Mutating an antibody Fv against a Lysobacter transcriptional regulator

The target is a helix-turn-helix transcriptional regulator from Lysobacter.

Target sequence: MTARTTRRCALQRQTELSRLFWAAPDAALLDRRTAAAGLGYTVAWLEAVAGRGEGPSYTRIGRRIRYRKADVLAWLARHGERVTPSDEGVR

Starting Fv, numbered sequentially along each chain: VH: DVKLVESGGGLVKLGGSLKLSCAASGFTFSSYKMSWVRQTPEKRLELVAVIKPDGSGTYYPDTVKGRFTISRDNAQNTLYLQMSSLKSEDTALYYCARNRKTSFQGMDYWGQGTTLTVSS VL: DVVMTQTPLSLPVSLGDQASISCRSSQSLLINLLSSALHWYLQKPGQSPKLLIYKASNRFSGVPDRFSGSGSGTDFTLKISRVEAEDLGVYFCSQDLRDPITFGGGTKLEIK

Computed backbone of the complex, before any changes:
Amino acid sequence: MTARTTRRCALQRQTELSRLFWAAPDAALLDRRTAAAGLGYTVAWLEAVAGRGEGPSYTRIGRRIRYRKADVLAWLARHGERVTPSDEGVR
Amino acid sequence: DVKLVESGGGLVKLGGSLKLSCAASGFTFSSYKMSWVRQTPEKRLELVAVIKPDGSGTYYPDTVKGRFTISRDNAQNTLYLQMSSLKSEDTALYYCARNRKTSFQGMDYWGQGTTLTVSS
Amino acid sequence: DVVMTQTPLSLPVSLGDQASISCRSSQSLLINLLSSALHWYLQKPGQSPKLLIYKASNRFSGVPDRFSGSGSGTDFTLKISRVEAEDLGVYFCSQDLRDPITFGGGTKLEIK
Repeated sequence: MTARTTRRCALQRQTELSRLFWAAPDAALLDRRTAAAGLGYTVAWLEAVAGRGEGPSYTRIGRRIRYRKADVLAWLARHGERVTPSDEGVR
Repeated sequence: DVKLVESGGGLVKLGGSLKLSCAASGFTFSSYKMSWVRQTPEKRLELVAVIKPDGSGTYYPDTVKGRFTISRDNAQNTLYLQMSSLKSEDTALYYCARNRKTSFQGMDYWGQGTTLTVSS
Repeated sequence: DVVMTQTPLSLPVSLGDQASISCRSSQSLLINLLSSALHWYLQKPGQSPKLLIYKASNRFSGVPDRFSGSGSGTDFTLKISRVEAEDLGVYFCSQDLRDPITFGGGTKLEIK
């Protein structure tokens, strides 16, 4: 398995998980891998922000971590910089 | 211009205590995570502590956890490091550093550093 | 902790030469498909570290375009296309994906 082939397999998996995230209803409880893929980030990134008390809200169910899709989207809305094309240099 | 100026370093006995300060200017201090990073006599860089912009959270590596306390006064634009139970391996040049606003982009401005020497 | 390994430890060059410095991490630093949480600093003699490159390949403000960073995941390279006297000093790579933030051991760029 070459490095290029391994990267293609990882990209396919990332794409599949992202599709599952966006297809899910807003109330769905998603695992960390699926939530990260939906955001376009790695699991390592999502783990890092969670450990720092940052990132989307999650629920602990026993030892499992679950992200509600709606909470992931709410986090993105709060932490994205919105730019309206009609703004004349106002920031 | 962004400016960070550390002070408070000195010679301290084993087991002693010392508080470092870092005066910040030229930017909105309360908007940035801040870090203390030390450079050992062997010139290695080691994170010492991190504090969130509003002071609501801190991080310490195990080497200093329980002995060092990072804090900030956003009204006075000052970062602090309270050190206690000092060990010889704490001897280093201590830098105040500003983390970039967007996470995972490093530390963009560093002060000149202040030296701590721990004597036996 | 994520271990950051730099090679070489010392890099003697003549002015005008190309220089290449390697940094390897013990864990992947990918934050997304295109970006890694890997940064380069230069510490000139008698000065504090200064940020050169963030997220593997982005030059910080005021950094000349003769500096370029590349690599992804675990293997990273800093290149200087034409070394100038002001480029001499110690280069550090650093990761901030995993706590604690860790630094490489440094590479000293010096004149032959």

Every structure and outcome here reflects a computed picture of the interface, and none comes from an experiment.

Step 1. What does heavy K33->R / light D96->Y / light R98->Y / light D99->W do to the starting design?

Prediction: Predicted affinity falls sharply. In the starting design, heavy K33, light R98 and light D99 form salt bridges with target E54, E47 and R52, respectively, and light D96 has a backbone hydrogen bond to target R52. The variant cannot be placed reliably on the target. Trading charged partners for aromatic rings is a plausible cause, though no single mutation can be blamed. The starting design remains the running best.

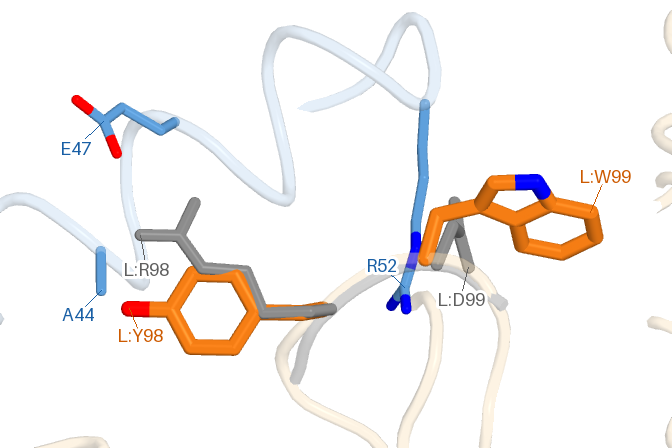
Light R98->Y / light D99->W, overlaid on the earlier pose, with old side chains gray, new ones orange and target A44, E47 and R52 blue. Dashes in these pictures mark polar contacts in a single prediction; the description keeps to bonds found in a majority of the models.

Step 2. How does light D99->S fare on its own?

Prediction: It is predicted to diminish binding and is not kept. The aspartate pairs with target R52, whereas the short, neutral serine finds no lasting contact. This suggests that a negative charge facing that arginine is useful.

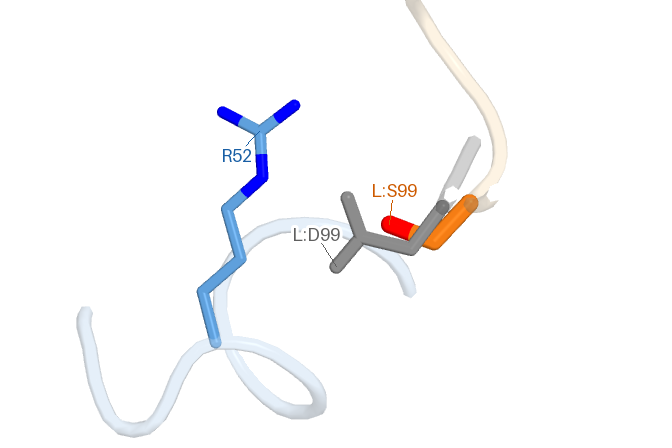
Light D99->S beside target R52.

Step 3. What follows from light L97->F, in CDR-L3?

Prediction: Predicted affinity falls a long way, so leucine stays. Light L97 rests against A44 on a target helix, and with phenylalanine there is no dependable model of the complex. The ring may be too large or rigid for such a close approach.

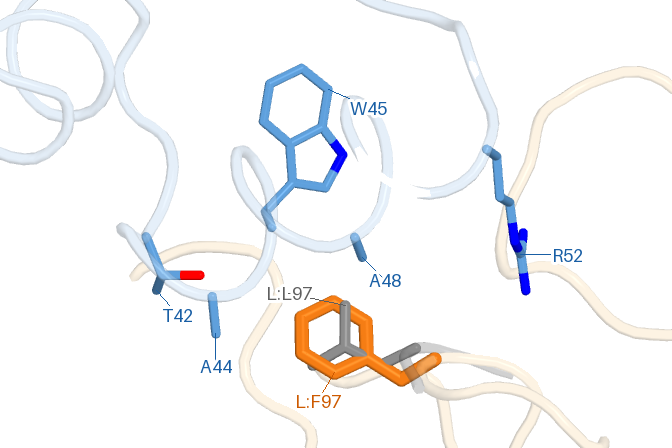
Light L97->F with target T42, A44, W45, A48 and R52.

Step 4. What is the effect of light I31->F, in CDR-L1?

Prediction: The mutation is predicted to diminish binding, and isoleucine is retained. Light I31 lies against target W45 and shares a backbone-to-backbone hydrogen bond with target T42. Phenylalanine keeps both, adding contact with target Y41 and another backbone hydrogen bond to T42. These contacts do not explain the decline.

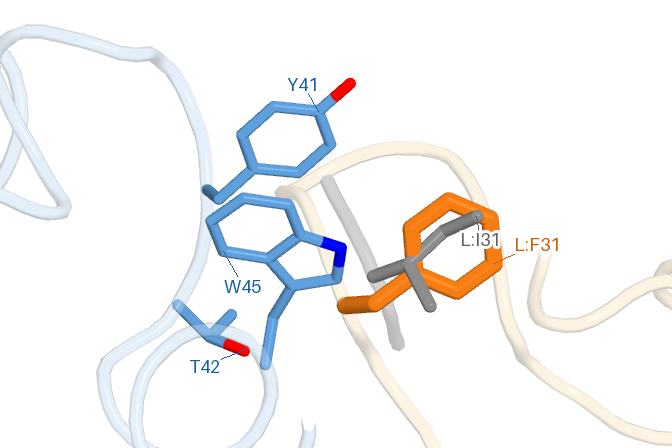
Light I31->F with target Y41, T42 and W45.

Step 5. How does light I31->L / light L33->D / light F60->A / light D99->R compare with the running best?

Prediction: Predicted affinity falls steeply, and the set is dropped. Beforehand, light I31 touches target T42 and W45, light L33 meets target L11, and light F60 has no stable contact. Afterwards, the binding position is uncertain. Arginine at light 99 would turn the salt bridge with target R52 into a repulsion, which may contribute, but the other mutations could matter too.

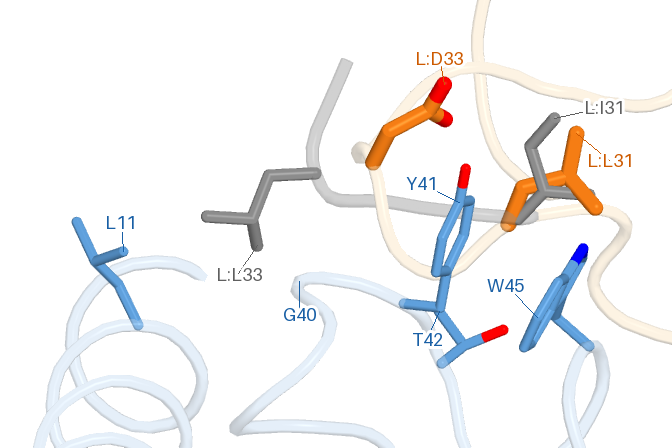
Light I31->L / light L33->D, overlaid on the earlier pose, with target L11, G40, Y41, T42 and W45.

Step 6. What happens with heavy F104->M, in CDR-H3?

Prediction: It is predicted to boost binding, and the variant becomes the running best. Phenylalanine lies across target W45, A48 and V49, while methionine packs only against W45. A close approach between two positive charges, heavy K33 and target R52, also disappears. A flexible nonpolar side chain may let the loop settle with less strain, even though it touches less of the helix.

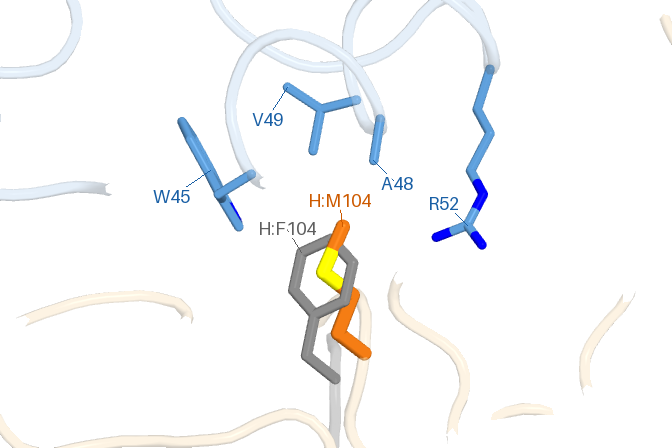
Heavy F104->M with target W45, A48, V49 and R52.

Step 7. With heavy M104 in place, what does light N32->D do?

Prediction: Predicted affinity is about unchanged, and asparagine stays. Both side chains sit against target Y41, as their similar shapes would suggest. Neighbouring light I31 loses the Y41 contact and a backbone hydrogen bond to target T42 that it has in the running best, at no evident net cost.

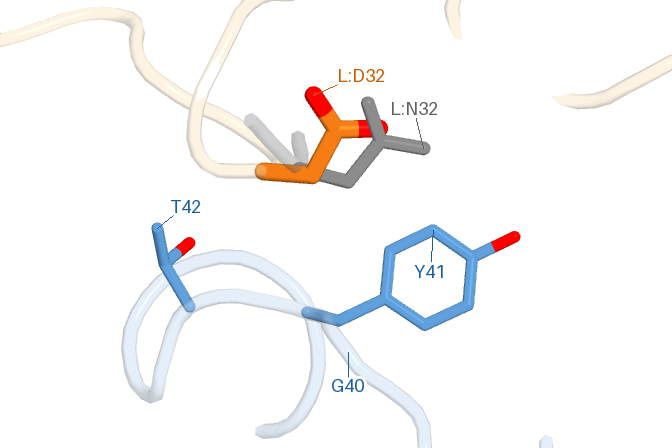
Light N32->D with target G40, Y41 and T42.

Step 8. What comes of heavy S103->G / light L30->V / light I31->R / light L97->F?

Prediction: The combination is predicted to diminish binding greatly and is set aside. In the running best, heavy S103 only grazes the target, light L30 and I31 hydrogen-bond to target T42, and light I31 and L97 together cover target Y41, A44 and W45. The variant has no trustworthy placement. Light L97->F is a likely contributor, given its effect alone in step 3.

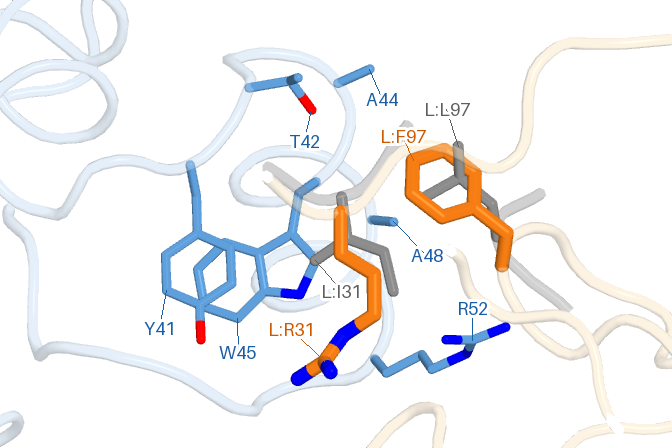
Light I31->R / light L97->F with target Y41, T42, A44, W45, A48 and R52.

Step 9. How does the design respond to heavy S103->Y?

Prediction: Predicted affinity rises, and heavy Y103 joins M104 in the running best. Serine scarcely reaches target V49, R52 and E54, but tyrosine packs against target W45, V49, E54 and W75. Its ring probably covers a largely nonpolar patch that serine leaves open. That appears to outweigh losses at light I31, which gives up its contact with target Y41 and a backbone hydrogen bond to target T42.

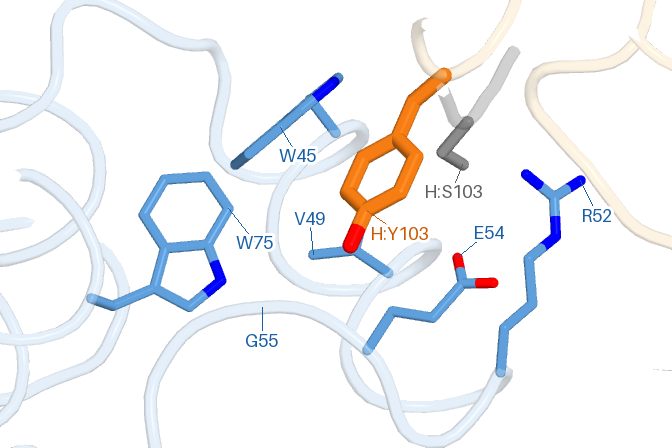
Heavy S103->Y with target W45, V49, R52, E54, G55 and W75.

Step 10. Where does light L30->Q leave the design?

Prediction: Predicted affinity holds roughly level, so the mutation is not adopted. The backbone hydrogen bond to target T42 persists, and glutamine adds some packing against the same residue. The main chain seems to matter more here than the side chain.

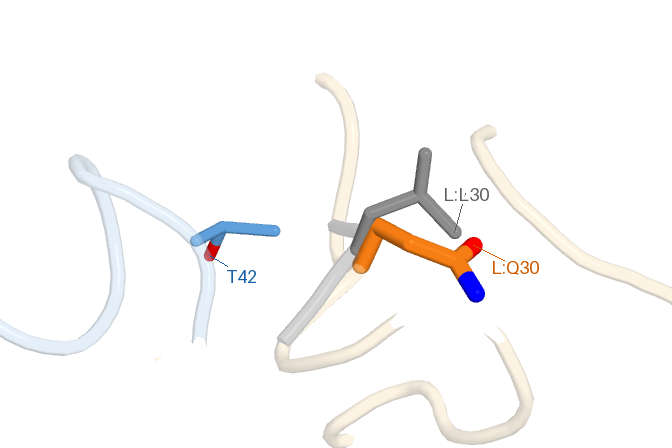
Light L30->Q beside target T42.

Step 11. What is the result of heavy Y103->R?

Prediction: Arginine is predicted to diminish binding, and tyrosine stays. The new side chain still touches target W45 and forms a salt bridge with target E54, but it no longer packs against V49 or W75. Light I31 regains the contacts lost in step 9, and light L97 adds a backbone hydrogen bond to target R52. Aromatic coverage of the patch appears to be worth more than all these gains.

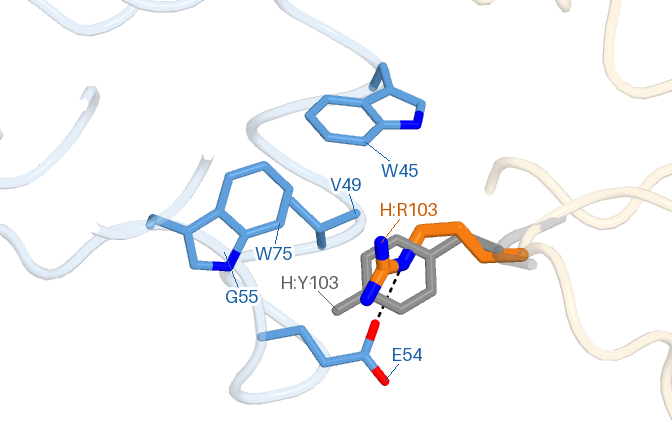
Heavy Y103->R with target W45, V49, E54, G55 and W75.

Step 12. How does heavy M104->N turn out?

Prediction: Predicted affinity falls, so methionine is retained. Asparagine hydrogen-bonds to target W45 instead of packing against it, and the Fv shifts. Heavy K52 exchanges its hydrogen bond to the target G53 backbone for packing and a salt bridge with target E54, while heavy K33 again nears target R52. Light D96 loses its bond to that arginine, and light L97 leaves target A44. Nonpolar contact at heavy 104 may help keep both chains seated.

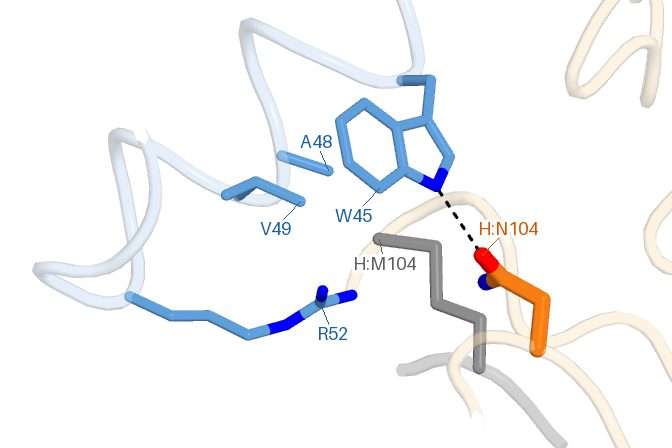
Heavy M104->N with target W45, A48, V49 and R52.

Step 13. What does heavy K52->D, in CDR-H2, bring about?

Prediction: This charge reversal is predicted to diminish binding and is not kept. Lysine donates a hydrogen bond to the backbone of target G53. Aspartate loses that bond and puts a negative charge near target E54, and both changes probably count against it.

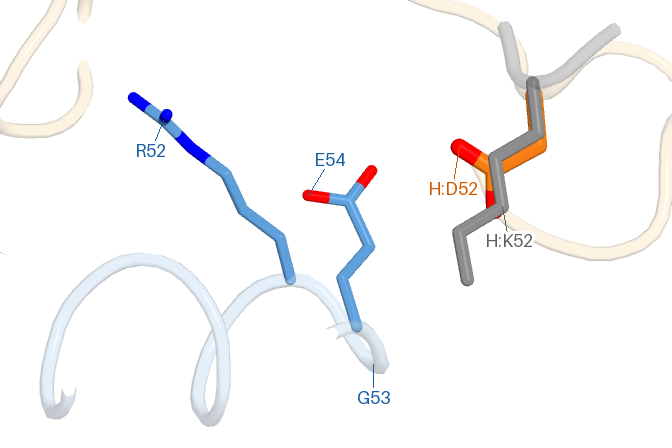
Heavy K52->D with target R52, G53 and E54.

Step 14. What effect does light L34->N have?

Prediction: Predicted affinity stays much the same, and the running best keeps leucine. Neither residue has a persistent contact with the target, which probably explains why a switch from nonpolar to polar matters so little.

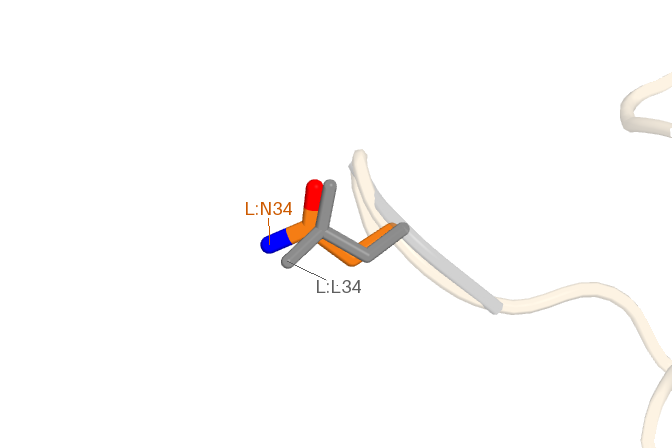
Light L34->N, with no target residue near enough to be drawn.

Step 15. How does heavy M104->F / light L30->I / light L97->V / light R98->Y fare?

Prediction: There is a large fall in predicted affinity, and none of these mutations is carried forward. The old residues engage target W45, T42, A44 and E47, but the new complex is too uncertain for its contacts to be read. The set undoes step 6 and removes the charge that pairs light R98 with target E47. Either could contribute, though their effects cannot be separated from the rest.

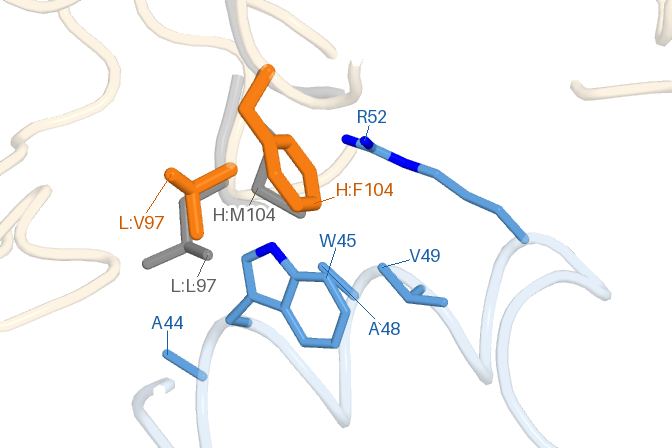
Heavy M104->F / light L97->V with target A44, W45, A48, V49 and R52.

Step 16. What does light N32->D do now that heavy Y103 is present?

Prediction: Predicted affinity again shows no clear change, and asparagine remains. Either residue leans on target Y41, so this contact seems to tolerate a negative charge in both backgrounds.

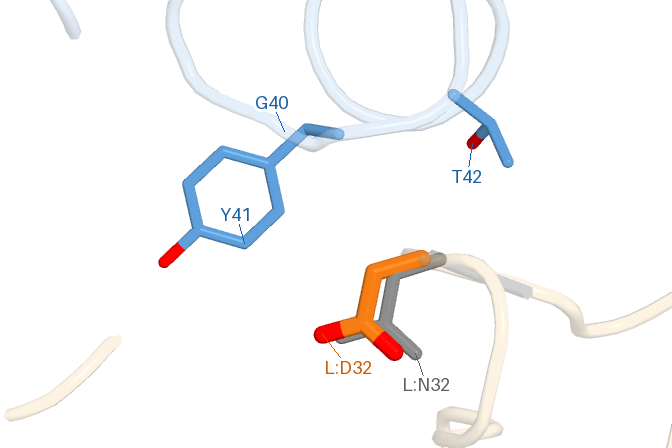
Light N32->D near target G40, Y41 and T42.

Step 17. What happens with heavy Q105->G / light L30->Q / light N32->S / light L33->R?

Prediction: Together they are predicted to boost binding, and all four enter the running best. Light R33 packs against target L11, which the leucine only brushes in the preceding best design. Light Q30 keeps the backbone bond to target T42 and adds packing, light S32 preserves contact with target Y41, and light L97 gains a backbone hydrogen bond to target R52. Heavy 105 has no stable contact before or after. Arginine's longer reach may help, but no mutation can take the credit, and light L30->Q alone is neutral in step 10.

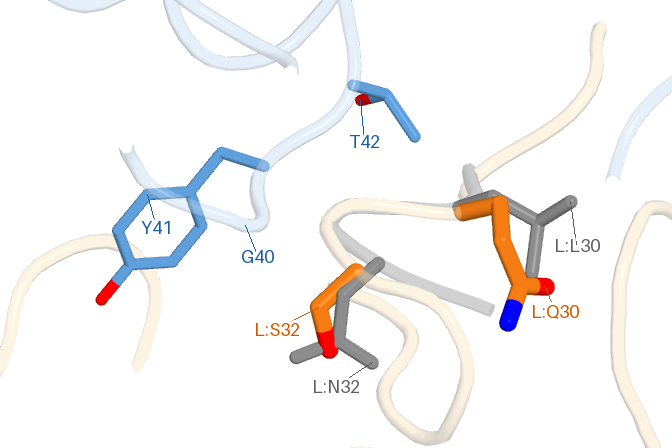
Light N32->S / light L30->Q with target G40, Y41 and T42.

The overall best design carries heavy S103->Y / heavy F104->M / heavy Q105->G / light L30->Q / light N32->S / light L33->R. Its predicted affinity is far above that of the starting design, and its interface is modelled with confidence.

Final sequence: VH: DVKLVESGGGLVKLGGSLKLSCAASGFTFSSYKMSWVRQTPEKRLELVAVIKPDGSGTYYPDTVKGRFTISRDNAQNTLYLQMSSLKSEDTALYYCARNRKTYMGGMDYWGQGTTLTVSS VL: DVVMTQTPLSLPVSLGDQASISCRSSQSLQISRLSSALHWYLQKPGQSPKLLIYKASNRFSGVPDRFSGSGSGTDFTLKISRVEAEDLGVYFCSQDLRDPITFGGGTKLEIK

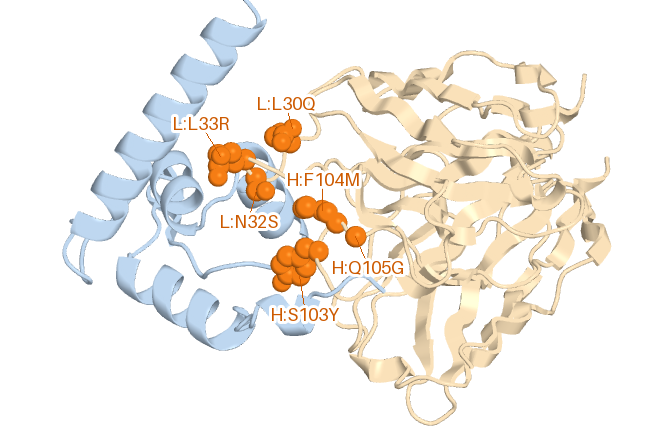
The whole final complex, with the target pale blue, the Fv pale orange and side chains that differ from the start as orange spheres.

The predictions favor a binder that covers the nonpolar surface around target W45 and matches the charges beside it. Heavy 103 does best as a large aromatic reaching target V49 and W75, and heavy 104 as a flexible nonpolar residue. Light I31 and L97 suit aliphatic side chains, against target W45 and A44 respectively. Light 30 and 32 accept some variety while keeping their contacts with target T42 and Y41, and light R33 reaches target L11, although its own contribution is untested.

Around this core, the predictions favor acidic light D99 facing target R52, and heavy K52 bonding to the target backbone at R52 and G53. The best design also retains salt bridges from heavy K33 to target E54 and from light R98 to target E47, neither examined alone. The changes to avoid, as computed, are phenylalanine at light 31 and especially light 97, arginine at heavy 103, asparagine at heavy 104, an acid at heavy 52, and loss of the negative charge at light 99.